# Mutating a nanobody against a copper-binding protein

The target was a copper-binding protein from an Acidobacteriota bacterium.

Target sequence: MGPPGYPPPVMNQPYPATGIVVLINRQEGWIEINHDEIKGLMPAMQMEFWVKDKALLDNAKAGDRVDFTIIETPKGEYLTELRRATSNSPSP

Starting nanobody, numbered sequentially along the chain: QVQLQESGGGLVQAGGSLRLSCAASGGTFFFRTMAWFRQAPGKAREFAAGISTYYGITDYEDSVKGRFTISRDNAKNTMYLQMNSLKPEDTAVYYCAASPSWFGLDFDVEGKYKYWGKGTQVTVSS

The two are predicted to dock like this:
Amino acid sequence: MGPPGYPPPVMNQPYPATGIVVLINRQEGWIEINHDEIKGLMPAMQMEFWVKDKALLDNAKAGDRVDFTIIETPKGEYLTELRRATSNSPSP
Amino acid sequence: QVQLQESGGGLVQAGGSLRLSCAASGGTFFFRTMAWFRQAPGKAREFAAGISTYYGITDYEDSVKGRFTISRDNAKNTMYLQMNSLKPEDTAVYYCAASPSWFGLDFDVEGKYKYWGKGTQVTVSS
């Protein structure tokens, strides 16, 4: 019963994603990203992602273009990988 | 600018029923978790019921379990709370809340909901 064009998530499958970091809250363990479409999961939008390992949030700052990975689990959605895209390349 | 608007509140006698609605407007909607919270005068806001839009998973605060039913109509972008067997202690402002995130069973964590309605008053007289 999700939005048109987006089936229910596949549990425990990593979903690669890209976007621009809006805000990071290391104390609470989340990062807000204005992300591009995540194929098979959700359209482009701005939302928060929680991490289990807060140290991941040290890899980026507000304004960075990032590549990241989310995983859908029965216990929640988590960001599991995060890295800055290189600044020398043209935007995709 | 996604906005949530509750409706359906009012005055009802104990034992009666009400159906609350929460409609979303003003942008792209992709809520994977939605919930109802309530706040009695002078008290902290508390979780009442939550629903996942994909899996039909629901959860309820113990004091409302068996009396309240949360549901969602994705075609109308509307969440509902059917409240039966109402008691005076159910008197509160009821807020709908929504998030694009999937929380598993952590429906009761207020800080995870990005979008909130302004609330609708429910008053249950004895």
């Amino acid at each position: 019963m999700g939005p048109p064009g987006y089936p229910p998530p596949v549990m425990n499958q990593p979903y690669p994603a890209t976007g621009i970091v809006v805000l990071i809250n290391r104390q609470e363990g989340w990062i807000e990203i204005n992300h591009d479409e995540i194929k098979g999961l959700m359209p482009a939008m701005q939302m928060e992602f929680w991490v289990k390992d807060k140290a991941l949030l040290d890899n980026a700052k507000a304004g960075d273009r990032v590549d990241f990975t989310i995983i859908e689990t029965p216990k929640g959605e988590y960001l599991t990988e995060l890295r800055r895209a290189t600044s020398n390349s043209p935007s995709p | 600018q996604v906005q949530l608007q509750e409706s359906g509140g009012g005055l009802v006698q104990a034992g009666g029923s009400l159906r609350l609605s929460c409609a979303a407007s003003g942008g792209t909607f992709f809520f994977r978790t939605m919930a109802w919270f309530r706040q009695a005068p002078g008290k902290a806001r508390e979780f009442a019921a939550g629903i996942s839009t994909y899996y039909g998973i629901t959860d309820y605060e113990d004091s409302v379990k068996g009396r309240f039913t949360i549901s969602r109509d994705n075609a109308k972008n509307t969440m509902y709370l059917q409240m039966n067997s109402l008691k005076p202690e159910d008197t509160a402002v009821y807020y709908c809340a929504a998030s694009p995130s999937w929380f598993g069973l952590d429906f009761d964590v207020e800080g995870k909901y990005k979008y909130w309605g302004k609330g609708t008053q429910v008053t249950v007289s004895s």

All structures and binding outcomes here were computed, and none was checked by experiment.

## Design 1: P100Y

The P100Y variant was predicted to gain affinity and became the current lead. Like the proline it replaced, Tyr100 in CDR3 rested against target strand residues Met45 and Met47. Its backbone also hydrogen-bonded to target Glu48, as did binder Ser99. A broad aromatic ring probably suited the flexible, nonpolar methionines better.

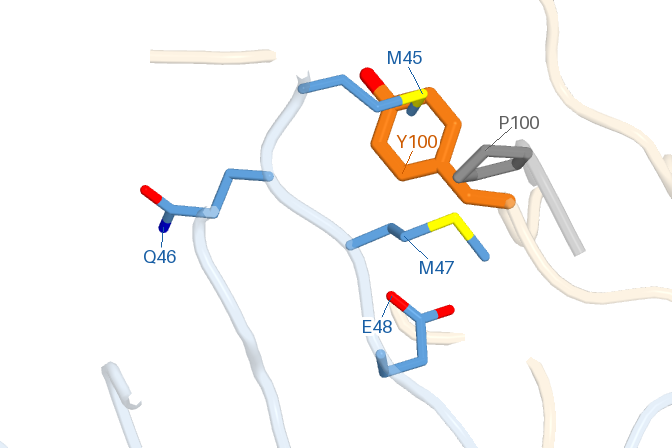
P100Y beside target Met45, Met47 and Glu48, with the old side chain gray, the new one orange and target residues blue. These views use one predicted model apiece and draw its polar contacts as dashes; the description keeps to bonds found in a majority of the models.

## Design 2: G104R

For this binder, G104R was binding-neutral in the model and was not kept. Like glycine, the CDR3 arginine only grazed the target around Pro74, Lys75 and Gly76. Binder Leu105 reached target Lys75, and binder Lys114 paired with target Glu28, without evident benefit.

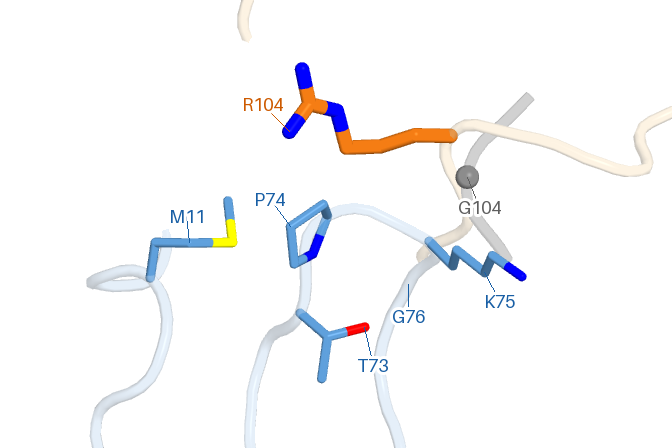
G104R near target Thr73, Pro74, Lys75 and Gly76.

## Design 3: K112R

K112R was computed to be affinity-neutral, so the lysine stayed. Both side chains lay against target Trp50 from CDR3, suggesting that either long, positively charged residue could serve beside this ring.

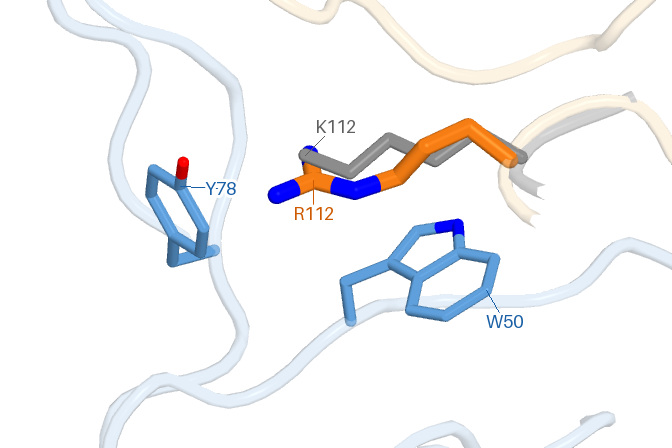
K112R with target Trp50 and Tyr78.

## Design 4: Y100H+S101R+W102F+G111E

With Y100H+S101R+W102F+G111E, predicted binding declined sharply, and the current lead stood. Binder residues 99 and 100 lost their hydrogen bonds to target Glu48, and Phe102 lacked the tryptophan's backbone pairing with target Glu77. Binder Arg101 spread over target Met47, Glu48 and Trp50, while Glu111 made no lasting contact. Disrupted hydrogen bonding along CDR3 was a plausible cause, but no single mutation could be blamed.

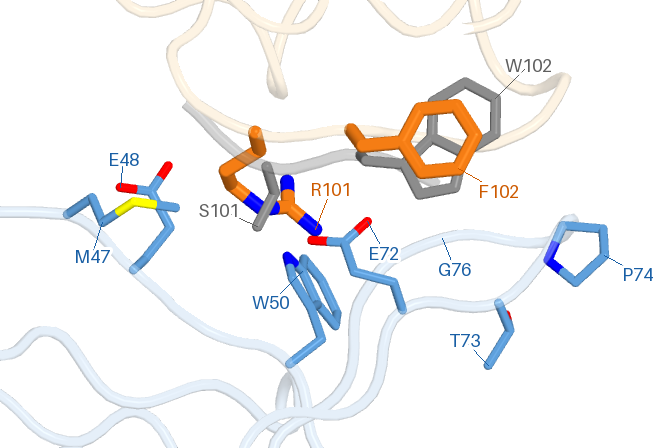
W102F and S101R among target Met47, Glu48, Trp50, Pro74 and Gly76.

## Design 5: Y54H

Under Y54H, the modelled interface became neither stronger nor weaker, and the tyrosine was retained. In CDR2, Tyr54 had covered target Gly2, Pro3 and Pro9 and formed a backbone hydrogen bond with Met1. The smaller histidine kept only Pro9, but binder Thr53 engaged target Met1, perhaps compensating.

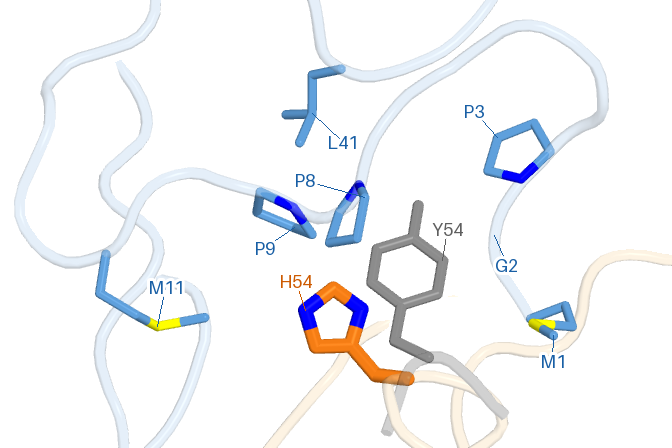
Y54H beside target Met1, Gly2, Pro3 and Pro9.

## Design 6: F30W+S99R+K114Y+Y115K

The F30W+S99R+K114Y+Y115K variant was predicted to lose much of its affinity and was discarded. In the current lead, binder Phe30 touched target Pro3, Ser99 bonded to target Glu48, Lys114 lay on target Trp30 and Glu48, and Tyr115 was peripheral. The variant could not be placed reliably on the target, so contacts could not explain the loss.

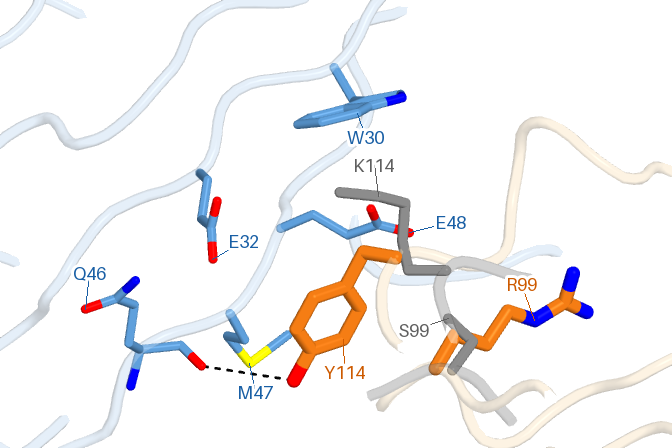
K114Y and S99R near target Trp30, Glu32 and Glu48.

## Design 7: Y100D

Y100D severely hindered predicted binding and was rejected. The tyrosine had covered target Met45 and Met47, whereas the aspartate variant had no dependable bound arrangement. A short, charged side chain was presumably a poor match for these methionines, especially with acidic target Glu48 nearby.

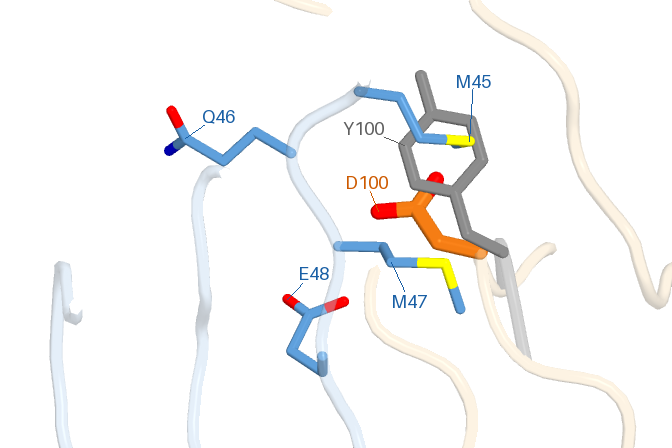
Y100D with target Met45, Met47 and Glu48.

## Design 8: Y100W

Y100W was affinity-neutral by prediction, and Tyr100 remained. Tryptophan preserved the packing on target Met45 and Met47 but not the backbone hydrogen bond to Glu48. This suggested that a large aromatic surface mattered more here than that particular bond.

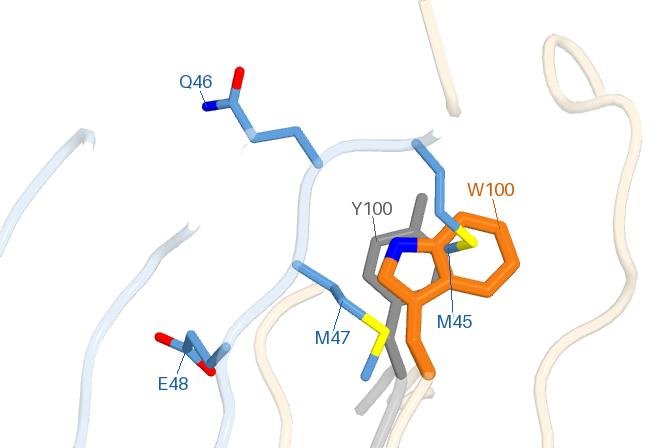
Y100W against target Met45, Met47 and Glu48.

## Design 9: F30D

When F30D was introduced, computed binding declined, leaving the current lead in place. Phe30 in CDR1 had rested on target Pro3, but aspartate found no stable partner. A carboxylate probably had little to offer this nonpolar patch of prolines and methionines.

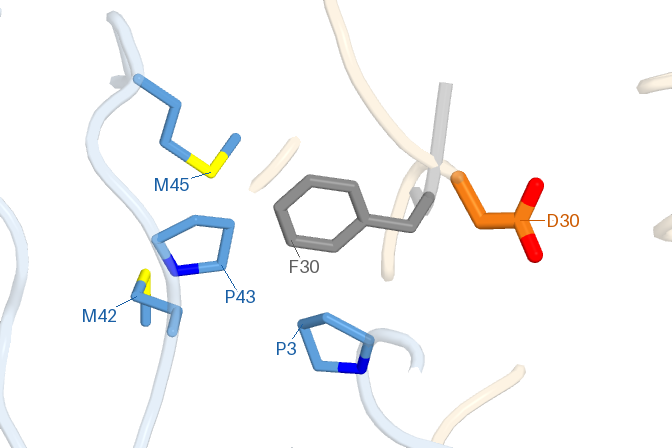
F30D facing target Pro3, Met42, Pro43 and Met45.

## Design 10: L105V

Under L105V, the predicted interface became stronger, and this design, carrying P100Y+L105V, became the current lead. Leu105 in CDR3 had made no persistent contact, whereas valine settled against Lys75 in a target loop. The shorter, branched side chain may have helped CDR3 sit closer to the lysine.

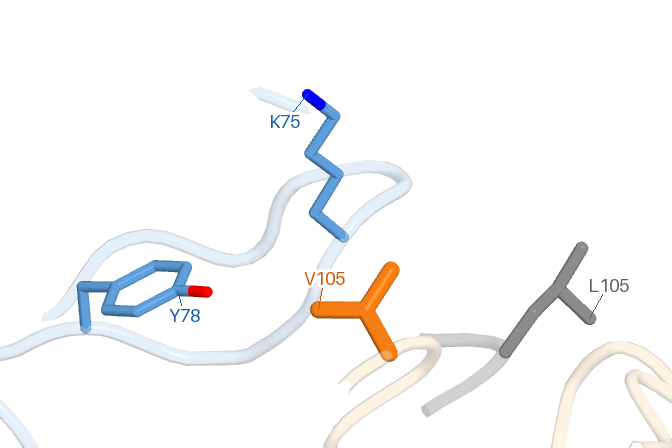
L105V near target Lys75 and Tyr78.

## Design 11: Y54W

The Y54W variant was expected to lose affinity and was not kept. Tryptophan retained the tyrosine's contacts with target Gly2, Pro3 and Pro9 and added Met1 and Met42. However, binder Phe29 lost its hold on target Pro3, Met42 and Pro43. The larger ring seemed to gain its surface at the expense of CDR1.

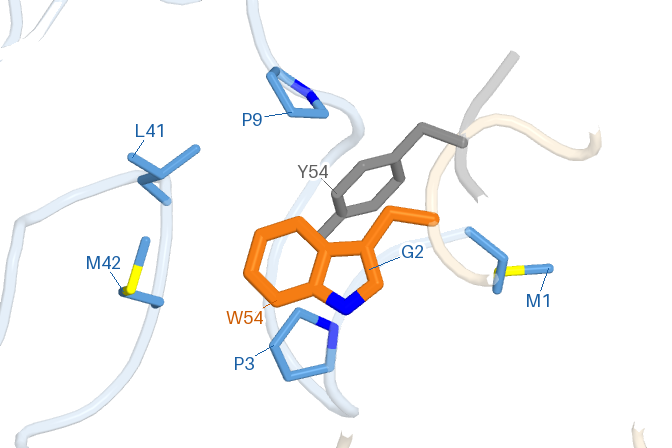
Y54W among target Met1, Gly2, Pro3, Pro9 and Met42.

## Design 12: S101Y

For this binder, S101Y greatly hindered modelled binding, so serine stayed. The small CDR3 serine had only skimmed the target, while tyrosine pressed against target Trp50 and Glu77 and bonded to the latter's backbone. Meanwhile, binder Gly104 lost its backbone bond to target Lys75, and binder Trp102 left target Pro74. The added bulk probably shifted the rest of the loop.

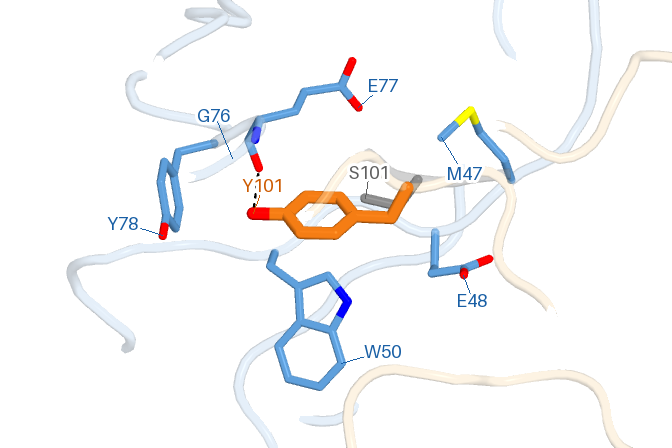
S101Y with target Met47, Glu48, Trp50 and Glu77.

## Design 13: F29M

F29M was computed to be affinity-reducing and was dropped. Phe29 in CDR1 had spanned target Pro3, Met42, Pro43 and Met45. Methionine missed Met42, and neighbouring binder Phe30 came away from target Gly2 and Pro3. Poorer coverage of this patch by the two CDR1 residues together was a likely explanation.

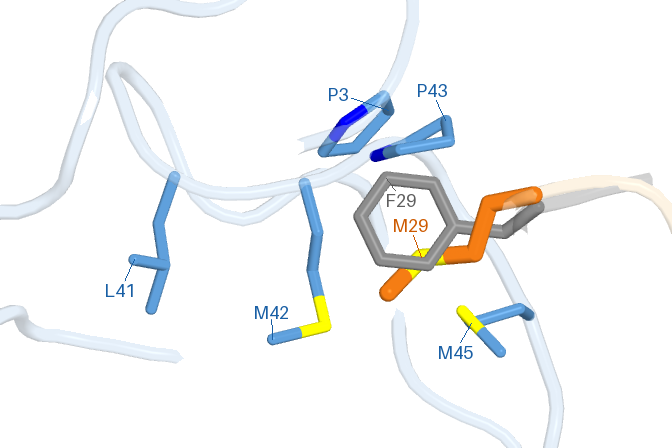
F29M beside target Pro3, Met42, Pro43 and Met45.

## Design 14: K114R

The mutation K114R brought a decline in predicted binding, and the current lead was unchanged. Arginine preserved the CDR3 lysine's packing on target Trp30 and Glu48 and added a salt bridge to target Glu32. The contacts did not account for the decline.

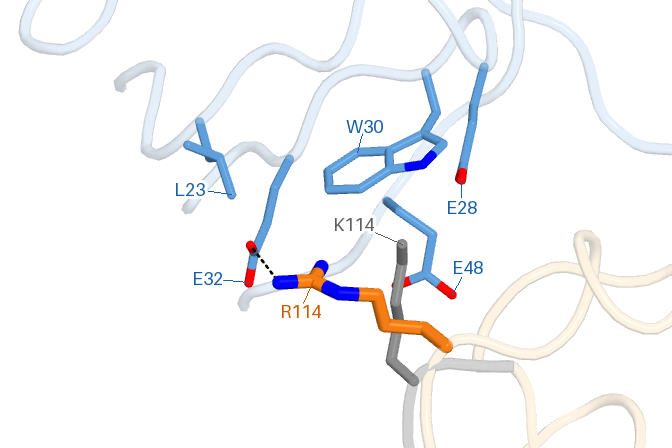
K114R near target Trp30, Glu32 and Glu48.

## Design 15: F30L+T53H+Y55R+G111N

Under F30L+T53H+Y55R+G111N, the computed interface became far weaker, and none was retained. Binder Leu30 lost the phenylalanine's contacts with target Gly2 and Pro3, and Arg55 lost the tyrosine's contact with target Met11. Binder His53 and Asn111 remained marginal, and Val105 left target Lys75. Lost aromatic packing may have contributed, although the mutations were not separated.

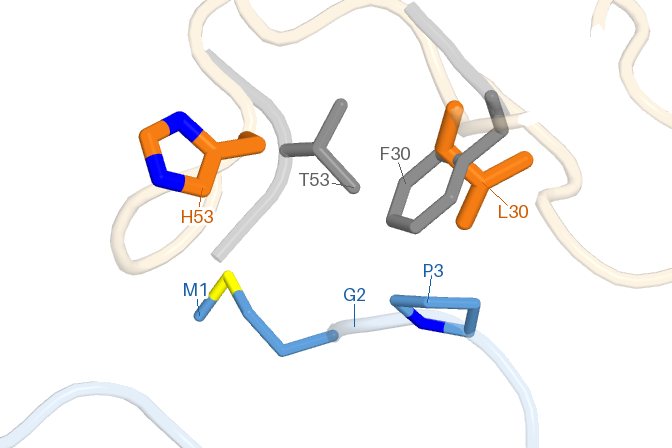
F30L and T53H beside target Met1, Gly2 and Pro3.

## Design 16: F29R+W102Y+V105E+G111M

The F29R+W102Y+V105E+G111M variant was predicted to roughly match the current lead's affinity and did not replace it. Binder Arg29 left the nonpolar patch, but Phe30 picked up target Pro43 and Met45. Binder Tyr102 kept the backbone pairing with target Glu77, and Glu105 still touched target Lys75. Binder Met111 packed against target Glu28 and Trp50, which glycine had hardly reached. Gains and losses may have cancelled.

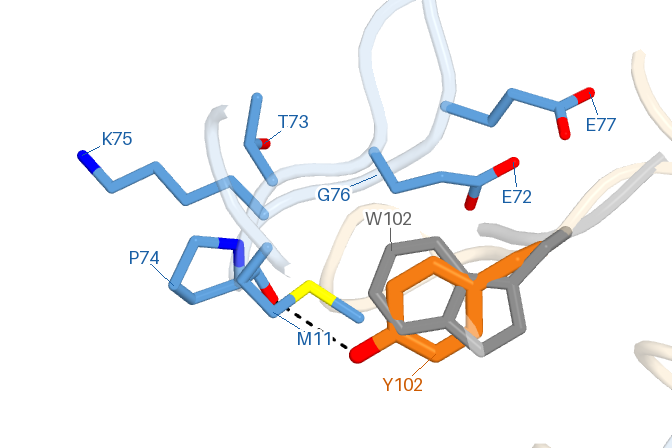
W102Y among target Thr73, Pro74, Lys75, Gly76 and Glu77.

## Design 17: F29W+T53I+S101N+F103T

F29W+T53I+S101N+F103T strongly hindered predicted binding and was set aside. Binder Trp29 held none of the phenylalanine's contacts, while Ile53 and Thr103 stayed at the fringe. Binder Asn101 hydrogen-bonded to target Glu48 and Glu77, but Gly104 lost its backbone bond to target Lys75. The new polar contacts apparently did not offset the losses, though individual effects were unresolved.

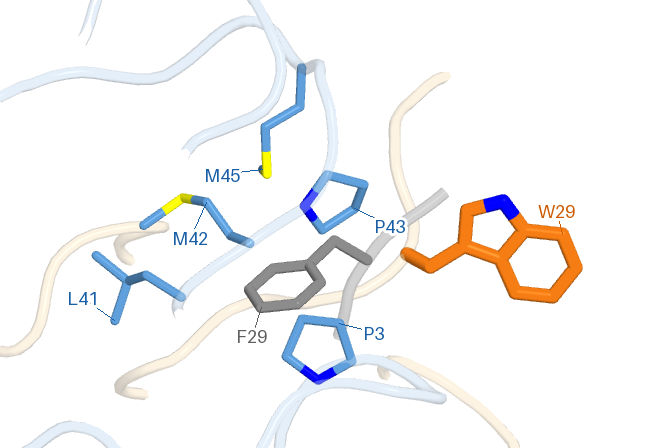
F29W facing target Pro3, Met42, Pro43 and Met45.

## Design 18: F30W+W102V+G104R+G111Y

F30W+W102V+G104R+G111Y was predicted to be affinity-enhancing and became the current lead. Binder Trp30 extended from target Gly2 and Pro3 to Pro4, Met42, Pro43 and Met45, taking over surface that binder Phe29 gave up. Binder Val102 preserved the backbone pairing with target Glu77, and Tyr111 packed on target Glu28 and Trp50.

Binder Arg104 formed a salt bridge with target Glu72 and hydrogen bonds to the backbone of target Thr73 and Lys75. Since G104R alone had been neutral in an earlier background, shrinking residue 102 may have made room for it. No one mutation could be credited with the gain.

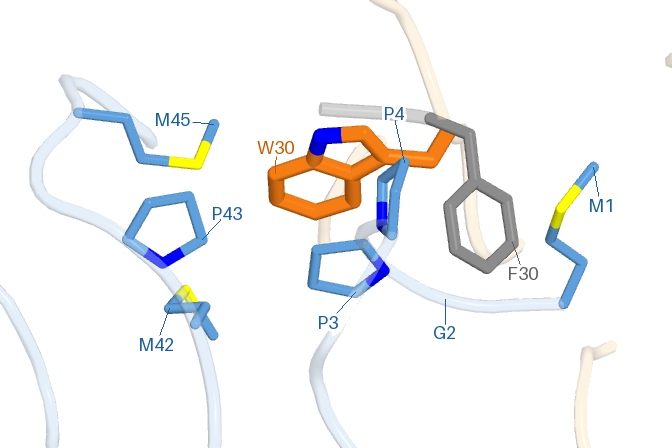
F30W against target Gly2, Pro3, Pro4, Met42, Pro43 and Met45.

## The resulting nanobody

Design 18 was the best overall, carrying F30W+P100Y+W102V+G104R+L105V+G111Y. Its modelled interface was confidently placed, and its predicted binding far exceeded that of the starting nanobody.

Final sequence: QVQLQESGGGLVQAGGSLRLSCAASGGTFWFRTMAWFRQAPGKAREFAAGISTYYGITDYEDSVKGRFTISRDNAKNTMYLQMNSLKPEDTAVYYCAASYSVFRVDFDVEYKYKYWGKGTQVTVSS

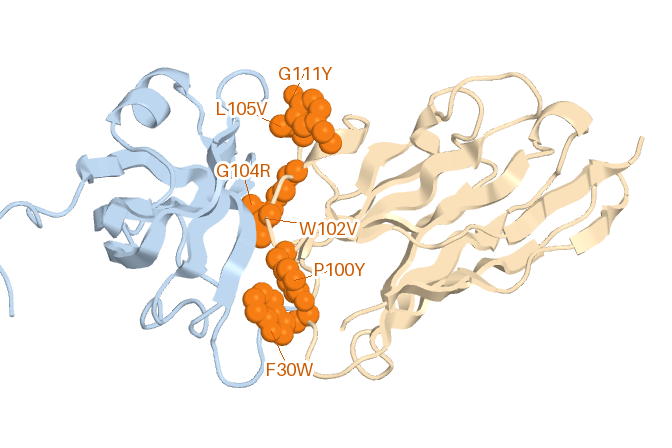
The final complex, with the target pale blue, the binder pale orange and the side chains that differ from the start as orange spheres.

## What the target wanted from a binder

The predictions favored aromatic coverage of the target's nonpolar surfaces. Binder position 100 did best with tyrosine or tryptophan against target Met45 and Met47. The patch around target Pro3, Met42 and Pro43 suited a large ring from CDR1, supplied by Phe29 or, finally, Trp30. Binder Tyr54 and Tyr55 covered target Pro9 and Met11 alongside it.

They also favored a closely fitted CDR3, with binder Ser99 and Ser101 bonding to target Glu48 and the backbone at 102 and 104 pairing with target Glu77 and Lys75. Valine at binder 105 suited target Lys75. In the best combination, binder Arg32 and Arg104 met target Glu77 and Glu72, respectively, while binder Tyr111 and Lys112 lay on target Trp50 and binder Lys114 on target Trp30.

The predictions disfavored aspartate at binder positions 30 and 100, methionine at 29, arginine at 114, tryptophan at 54 and a bulky residue at 101. Extra contacts were no guarantee of better predicted binding, particularly when neighbouring residues lost theirs.